Interviewer: How does a binder cover a patch of oily side chains while satisfying the charges and backbone groups around it? That is the problem at this site on an EF-hand domain-containing protein from Ditrysia.

The target sequence is: MAASAIALRGVRLFLTAGRAAAHRSAPPPPAPPAPKPKPKPKPIVFGSRPPQKVFDMLFKTTKFNKPRQPALRLQTRAHRTRSVKSQAAGARVAPHSAMPNRKLKEKHLEALFKITRFSKNELEGLYSMYRRLVTAAQAAAPATAIGHPPKIEGIDQSTFRDVMHNTFDLVTEEAILERVWITWERGAAGGEGALRFEVWVRGLSVLLRGTKEERLAHCFAVYDLNSDGFITKDEMFVLLKNSLLKQPGDEDPDEGVRDLVELVLRKMDIDNDGKVSLDDYREAVAQEPLLLEAFGQCLPSKRHAATFLKTLVIKT

The starting 66-residue minibinder is: MTPKEMMEKMKRILPTGNLELVERLLEDLKAFLDEYNEAPDMDFGIYYNLVLHVLVIYEYIPQLKQ

Predicted structure:
Amino acid sequence: MAASAIALRGVRLFLTAGRAAAHRSAPPPPAPPAPKPKPKPKPIVFGSRPPQKVFDMLFKTTKFNKPRQPALRLQTRAHRTRSVKSQAAGARVAPHSAMPNRKLKEKHLEALFKITRFSKNELEGLYSMYRRLVTAAQAAAPATAIGHPPKIEGIDQSTFRDVMHNTFDLVTEEAILERVWITWERGAAGGEGALRFEVWVRGLSVLLRGTKEERLAHCFAVYDLNSDGFITKDEMFVLLKNSLLKQPGDEDPDEGVRDLVELVLRKMDIDNDGKVSLDDYREAVAQEPLLLEAFGQCLPSKRHAATFLKTLVIKT
Amino acid sequence: MTPKEMMEKMKRILPTGNLELVERLLEDLKAFLDEYNEAPDMDFGIYYNLVLHVLVIYEYIPQLKQ
């Protein structure tokens, strides 16, 4: 009964959740007590009309010109990522490391085909991209005290962030990207500080082609900052504060963010236990789909996902 | 309609406290967001800010009914 692994991060949740509804006997037990009819939400009683204060905060934090990432770091990563985009979008004319690029072994390809939402042709394209990313990261690695760089065994965090930022336009707060990394890496055996190909494509399968439930579980795992199965008020505060852009020199928006946390909690805390379980989150998103990424972007836009998927079609 | 034009519409309508205008704004904003999500120039930061506005409007409307 592998379902006992429900505490596992991200990827395992997707697989386990998909099987929960398969078992029925007649008559079905009343399994979780039906959600009690919620007590009607208390009218929001804010001391000084919090909706107006929250609106003022939201208007003030809107930017139509997004600040660029630090140019020095972004240029270095963007150069490597642009090379990957060029590879994914078109044929490489004279790759300097093309000769050792091997296709996936057929057994491995079949296994990944069964657990991801990619075709075998798409998996081959993803494998080619993966190898180029690892090779580029290895070539760019600084020498260490040993005199040569350590071997890079997969998608390291720097490469991961470059792909999320430059390929998927996942220009979210650094904390969200770090959470996505943690949920994917902790799903990997050993915690090696790099994502091997299986972990990499399982994560991409959810990002690019995830079902509603897979995307929901992904977002929840990202937002559950301490991995205890709940999104708490403190976690909501951190996530919302980090996701709202601050103006330099402006006063701290903490009061407005706390008011926003209370508003969001009222929408999501379906069973009124002061925190948001996965079940609460699932029901809240079902009633209001806009709540899926309420605590910050953790999925690419549909357009960027579709654009990337088109670049994977390599004719043979 | 641009996101800036929608923002200006919200700045004009939300302070009125007029229930009918705010309810219509909510419908217009949700329809705008459905289109904007697919737009080639979509900026997630702007999209997200407008989503948060929708959530706050959901709490504002009951206050206006009282």
């Amino acid at each position: 009964m592998a379902a006992s692994a429900i505490a596992l991060r991200g990827v395992r949740l997707f697989l386990t959740a998909g099987r929960a509804a398969a078992h029925r006997s007649a008559p079905p037990p009343p399994a979780p007590p039906a959600p009690k009819p919620k007590p009607k939400p208390k009218p929001i009683v804010f001391g000084s009309r919090p909706p107006q204060k929250v609106f003022d905060m939201l208007f003030k934090t809107t930017k139509f010109n997004k600040p660029r990432q630090p140019a020095l770091r972004l240029q270095t990563r963007a150069h490597r990522t642009r090379s990957v985009k060029s590879q994914a979008a078109g044929a490489r004319v004279a790759p300097h490391s093309a000769m050792p690029n091997r296709k996936l072994k057929e057994k491995h390809l079949e296994a990944l085909f069964k657990i991801t939402r990619f075709s075998k042709n798409e998996l081959e394209g993803l494998y080619s991209m993966y190898r180029r990313l690892v090779t580029a990261a290895q070539a760019a690695a600084p020498a260490t005290a040993i005199g040569h760089p350590p071997k890079i065994e997969g998608i390291d965090q720097s490469t991961f962030r470059d792909v999320m930022h430059n390929t998927f336009d996942l220009v979210t707060e650094e904390a969200i990207l770090e959470r996505v990394w943690i949920t994917w890496e902790r799903g990997a055996a050993g915690g090696e500080g790099a994502l091997r190909f299986e972990v990499w494509v399982r994560g991409l399968s959810v990002l690019l082609r995830g079902t509603k439930e897979e995307r929901l579980a992904h977002c929840f795992a990202v937002y559950d900052l301490n991995s205890d199965g709940f999104i708490t008020k403190d976690e909501m505060f951190v996530l919302l504060k980090n996701s709202l852009l601050k103006q330099p020199g402006d006063e701290d928006p903490d009061e407005g963010v706390r008011d926003l946390v209370e508003l969001v909690l009222r929408k999501m805390d379906i069973d009124n236990d002061g925190k948001v379980s996965l079940d609460d989150y699932r029901e809240a998103v079902a009633q209001e789909p806009l709540l899926l990424e309420a605590f910050g972007q953790c999925l690419p836009s549909k357009r960027h996902a579709a654009t990337f998927l088109k670049t994977l079609v390599i004719k043979t | 309609m641009t996101p800036k034009e929608m923002m200006e519409k919200m700045k004009r309508i939300l302070p009125t406290g007029n229930l009918e205008l705010v309810e219509r704004l909510l419908e217009d904003l949700k329809a705008f967001l459905d289109e904007y999500n697919e737009a080639p120039d979509m900026d997630f930061g702007i999209y997200y800010n407008l989503v948060l506005h929708v959530l706050v409007i959901y709490e504002y409307i009951p206050q206006l009914k009282q």

Designer: All structures and outcomes here are computed rather than measured, so real binding may differ. Each trial mutates the parent, meaning the best design so far, and is compared with it.

Interviewer: What does Leu14Glu/Leu55His do?

Designer: Binder Leu14 rests on target Phe55 and Phe59, and binder Leu55 on target Leu291. Predicted binding is greatly reduced, and no reliable complex emerges. Polar groups probably suit these oily surfaces poorly, though either mutation could be responsible.

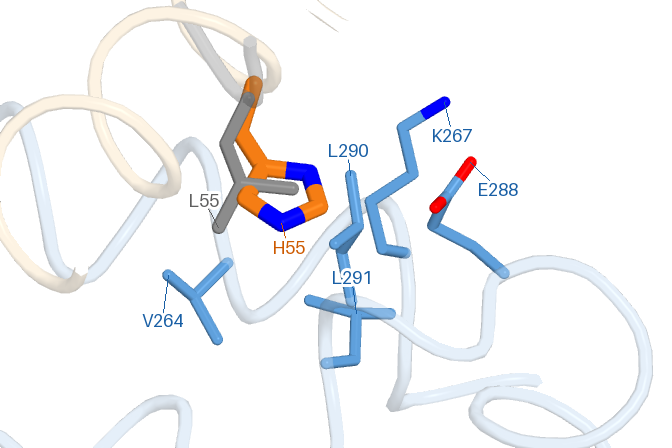
Leu55His, with the old side chain gray, the new one orange, and target residues including Val264, Lys267 and Leu291 blue. Each close-up shows one of several predicted models, with close polar atoms joined by dashes; some don't hold up in repeat predictions, and the text doesn't count them.

Interviewer: And Pro40Ile/Val54Leu?

Designer: The backbone of Pro40, in a binder loop, hydrogen-bonds to target Arg303, while Val54, in the binder's third helix, touches target Leu290. Predicted affinity is lower. Ile40 finds no lasting partner and Leu54 only grazes target Glu288 and Leu290. A new salt bridge from binder Asp41 to Arg303 apparently cannot compensate.

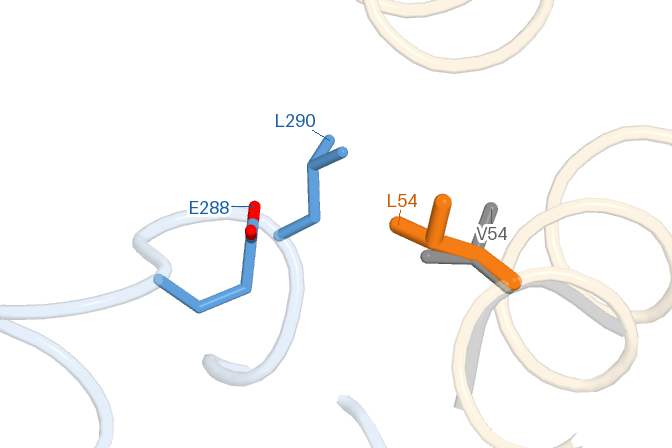
Val54Leu beside target Glu288 and Leu290.

Interviewer: What about Pro40Gln/Val56Met?

Designer: Pro40 has that backbone bond, and binder Val56 sits among target Pro51, Val54, Phe55 and Leu263. The pair is predicted to diminish binding. Gln40 keeps the bond and adds one to target Ser301, and Met56 keeps valine's neighbours. However, the binder shifts and its Glu38 loses a salt bridge to target Lys302, which may outweigh the gains.

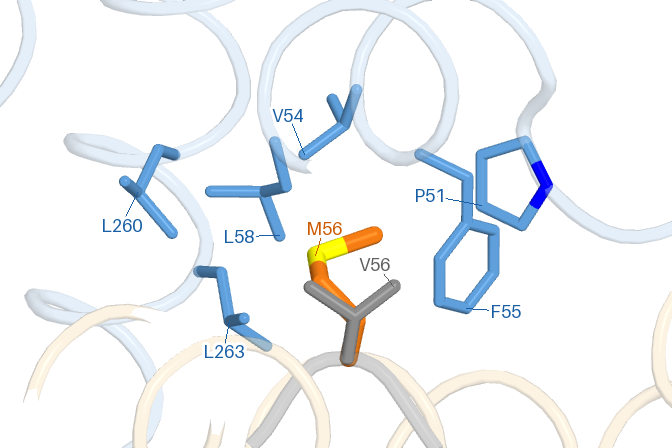
Val56Met among target Pro51, Val54, Phe55 and Leu263.

Interviewer: How does Asn49Tyr/Val56Trp fare?

Designer: Binder Asn49 hydrogen-bonds to target Thr62 and the backbone of target Leu58, and Val56 occupies the same nonpolar cluster. Predicted affinity is much lower. Both new rings find hydrophobic partners, but the binder moves and its first helix loses contacts with target Phe59, Thr62 and Phe64. The added bulk may prevent it from seating as before.

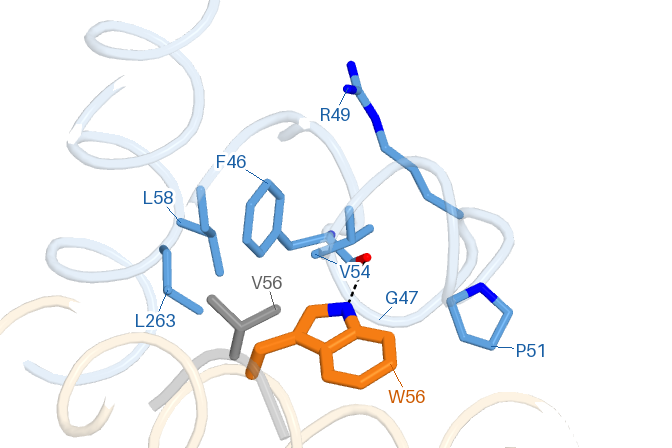
Val56Trp with target Phe46, Pro51, Val54 and Leu263.

Interviewer: What happens with Met42Ser/Gln66Tyr?

Designer: Both binder loop residues only brush the target, Met42 at Ser301 and Gln66 at Pro43. Predicted binding is sharply reduced, with no dependable placement of the binder. Such faint contacts do not explain the loss.

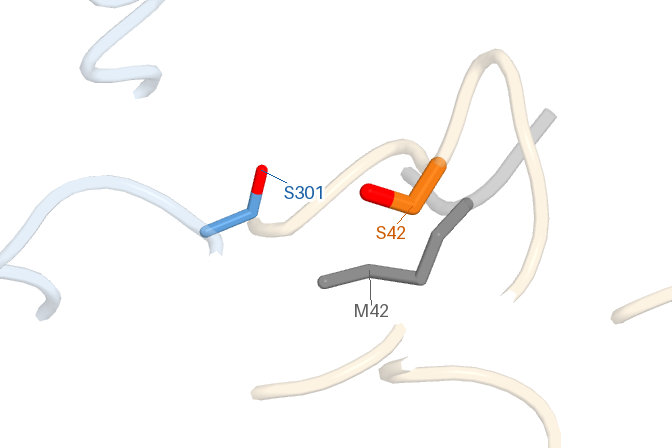
Met42Ser near target Ser301.

Interviewer: And Leu52Asp alone?

Designer: Leu52, midway along the binder's third helix, nestles against target Leu58, Leu244 and Leu260. The mutation is predicted to diminish binding severely, and the binder's position becomes uncertain. The likely cause is the cost of stripping water from a carboxylate to bury it among leucines.

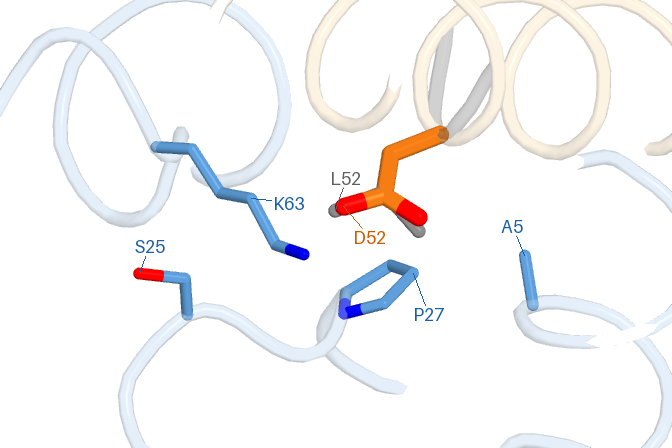
Leu52Asp, with the old binder overlaid on the new pose, near target Ala5, Ser25, Pro27 and Lys63.

Interviewer: What does Tyr60Leu change?

Designer: Binder Tyr60 lies against target Pro51 and Phe55 and hydrogen-bonds to target Gln52. Predicted binding is essentially unchanged, so the parent stays. Leu60 retains only the Phe55 contact, suggesting that the hydrogen bond adds little.

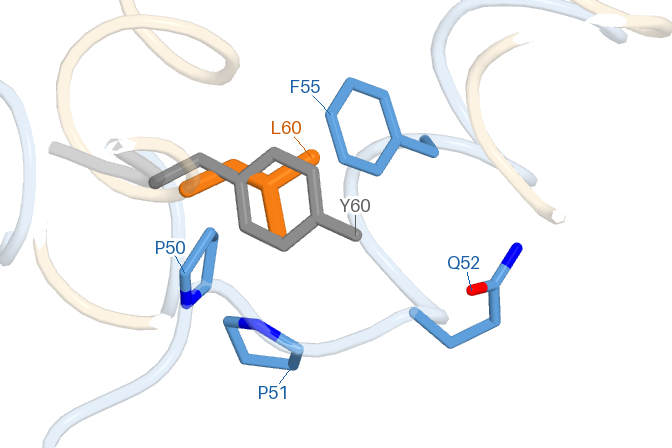
Tyr60Leu beside target Pro51, Gln52 and Phe55.

Interviewer: How about Leu52Phe/Leu55Glu?

Designer: Binder Leu52 meets the target's leucine cluster, and Leu55 meets target Leu291. Predicted affinity is far lower, and no trustworthy arrangement appears. The ring may crowd the cluster, or the charge may be poorly accommodated; this trial cannot separate them.

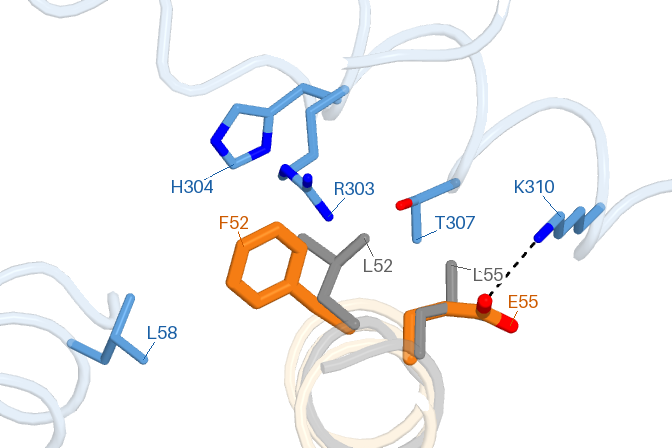
Leu52Phe/Leu55Glu, with the old binder overlaid on the new pose, near target Leu58, Arg303, His304 and Thr307.

Interviewer: What comes of Tyr48Gln/Leu52Met?

Designer: Binder Tyr48 lies along target Ser243, Ala294, Phe295 and Gly296, hydrogen-bonding to the Ala294 backbone, while Leu52 sits in its cluster. Predicted binding is greatly improved, and this becomes the parent. Gln48 keeps the backbone bond and adds one to Ser243. Met52 keeps leucine's partners and also reaches target Leu240 and Ala294. An amide may suit that polar spot better than a ring, and flexible methionine may fit well, but neither mutation is tested alone.

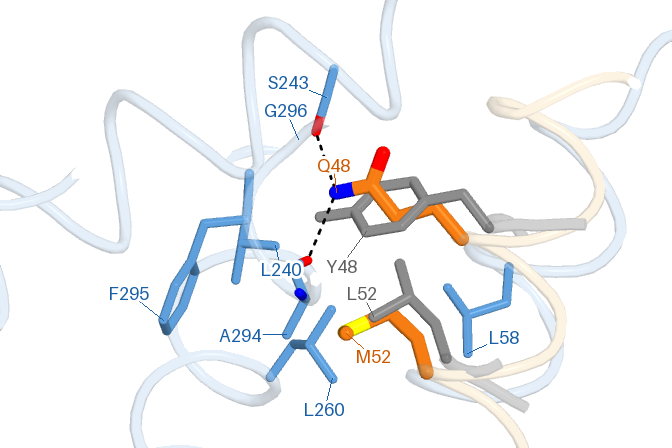
Tyr48Gln/Leu52Met with target Leu58, Leu240, Ser243, Leu260 and Ala294.

Interviewer: And Leu14Val/Asn49His on that parent?

Designer: Binder Leu14 touches target Phe55, and Asn49 hydrogen-bonds to the target's Thr61, Thr62 and Leu58 backbone. Predicted binding is about unchanged, and neither mutation is kept. Val14 still reaches Phe55, while His49 trades the hydrogen bonds for contact with target Leu244, so that polar network seems replaceable.

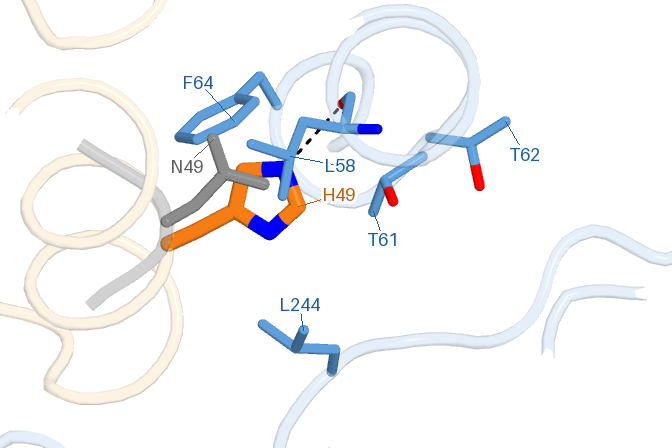
Asn49His among target Leu58, Thr61, Thr62 and Leu244.

Interviewer: What about Met52Leu/Leu55Val?

Designer: Binder Met52 spans the leucine cluster and target Ala294, and Leu55 now touches target Val264, Lys267 and Leu291. Predicted affinity is higher, and both mutations carry forward. The restored Leu52 contacts target Leu58, Leu240 and Leu260, and Val55 contacts Val264. A smaller side chain at 55 may let the helix settle more comfortably. Methionine is dispensable here, which hints that Gln48 mattered in the earlier gain.

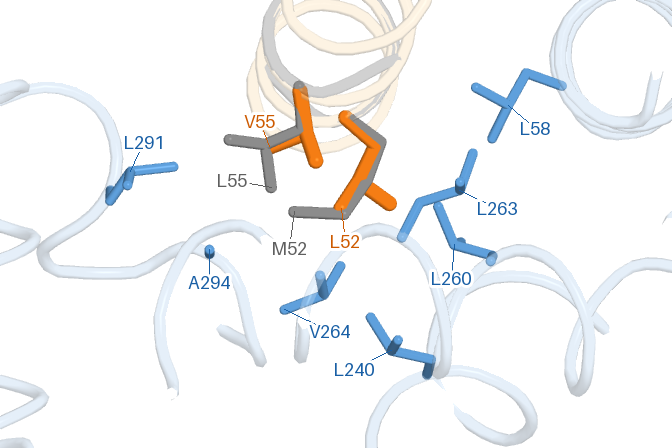
Met52Leu/Leu55Val, with the old binder overlaid on the new pose, among target Leu58, Leu240, Leu260 and Val264.

Interviewer: How does Lys4Val/Glu59Trp fare?

Designer: Binder Lys4 skims target Phe64, while Glu59 touches target Leu263 and forms a salt bridge with target Arg266. Predicted binding is effectively unchanged, so the parent stands. Val4 rests on Phe64, and Trp59 covers target Phe46, Pro51, Leu263 and Arg266. The added packing may merely offset the loss of the salt bridge and of contacts elsewhere.

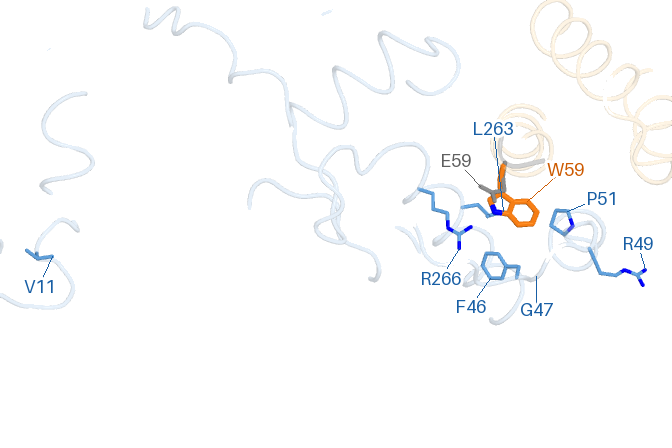
Glu59Trp with target Phe46, Pro51, Leu263 and Arg266.

Interviewer: And Tyr58Ser?

Designer: Binder Tyr58 leans on target Lys267 and Glu288, hydrogen-bonding to the latter. Predicted binding is roughly unchanged, and tyrosine stays. Ser58 hardly reaches Lys267, so the ring and its bond probably contribute little.

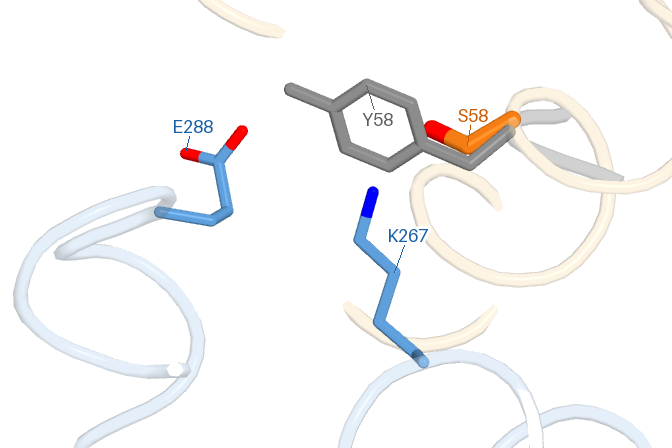
Tyr58Ser beside target Lys267 and Glu288.

Interviewer: What does Asn37Arg do?

Designer: Asn37, in the binder's second helix, has no consistent target partner. The mutation is predicted to boost binding and joins the parent. Arg37 forms a salt bridge with target Glu293 and a hydrogen bond to the backbone of target Leu299. Binder Glu38 swaps its salt bridge with target Lys302 for a bond to that residue's backbone. Arginine's length and charge probably engage groups that asparagine cannot reach.

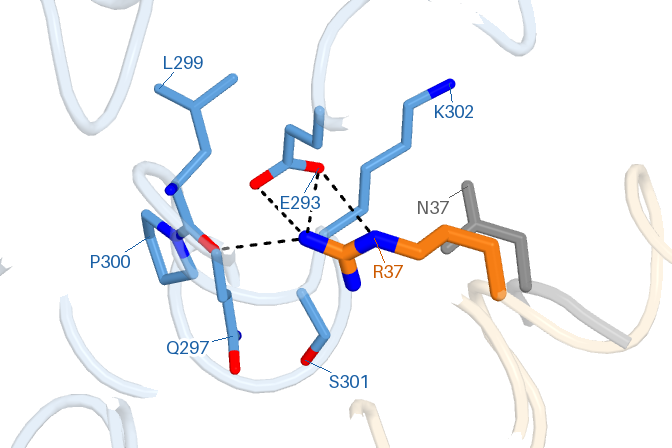
Asn37Arg with target Glu293, Leu299 and Lys302.

Interviewer: What about Tyr60Phe/Gln66Phe?

Designer: Binder Tyr60 touches target Pro51 and Phe55, while Gln66 has no stable contact. Predicted binding is practically unchanged, and the parent is retained. Phe60 keeps both partners and Phe66 finds none, again suggesting that the tyrosine hydroxyl is dispensable.

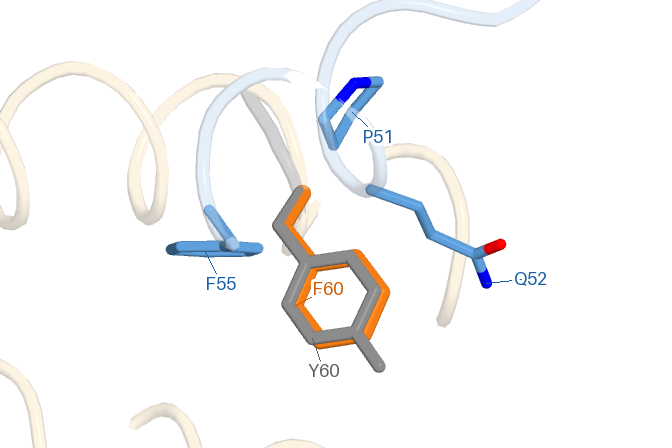
Tyr60Phe beside target Pro51, Gln52 and Phe55.

Interviewer: And Arg37Asn/Val51Tyr?

Designer: Binder Arg37 holds target Glu293 and Leu299, and Val51 touches target Leu290. Predicted affinity is much lower. Asn37 loses arginine's bonds, and although Tyr51 contacts target Leu290 and Leu291, binder Lys30 and Gln48 lose some packing. Undoing Asn37Arg probably explains part of the drop, and crowding by tyrosine may add to it.

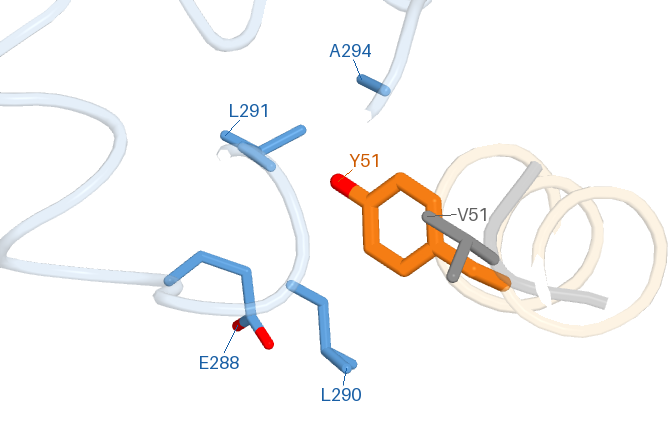
Val51Tyr among target Glu288, Leu290, Leu291 and Ala294.

Interviewer: Which design is best overall?

Designer: It carries Asn37Arg/Tyr48Gln/Leu55Val, and its predicted affinity is far higher than that of the starting design.

Its sequence is: MTPKEMMEKMKRILPTGNLELVERLLEDLKAFLDEYREAPDMDFGIYQNLVLHVVVIYEYIPQLKQ

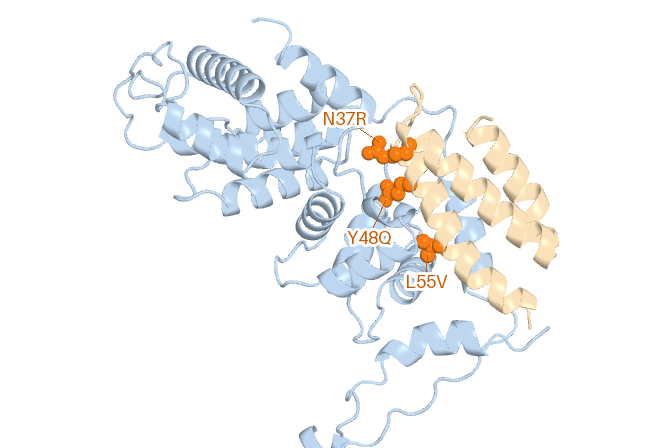
The final complex, with the target pale blue, the binder pale orange and the Asn37Arg/Tyr48Gln/Leu55Val side chains as orange spheres.

Interviewer: So what does this target want from a binder?

Designer: The predictions favor modestly sized nonpolar side chains along the binder's third helix: leucine or methionine at 52 in the target's leucine cluster, with valines at 51, 55 and 56. On the first helix, binder Met7, Met10 and Leu14 cover the patch formed by target Phe55, Phe59 and Phe64. Around that core, the predictions favor well-placed polar groups, with binder Gln48 bonding to target Ser243 and the Ala294 backbone, and binder Arg37, the only gain isolated by a single mutation, pairing with target Glu293.

Binder positions 58 and 60 tolerate the changes tried, as do 4 and 59 together. The clearest thing to avoid is a negative charge at 52. Paired mutations also argue, less directly, against polar replacements at 14 and 55, large rings at 51, 52 and 56, and changes to loop residues Pro40 and Met42.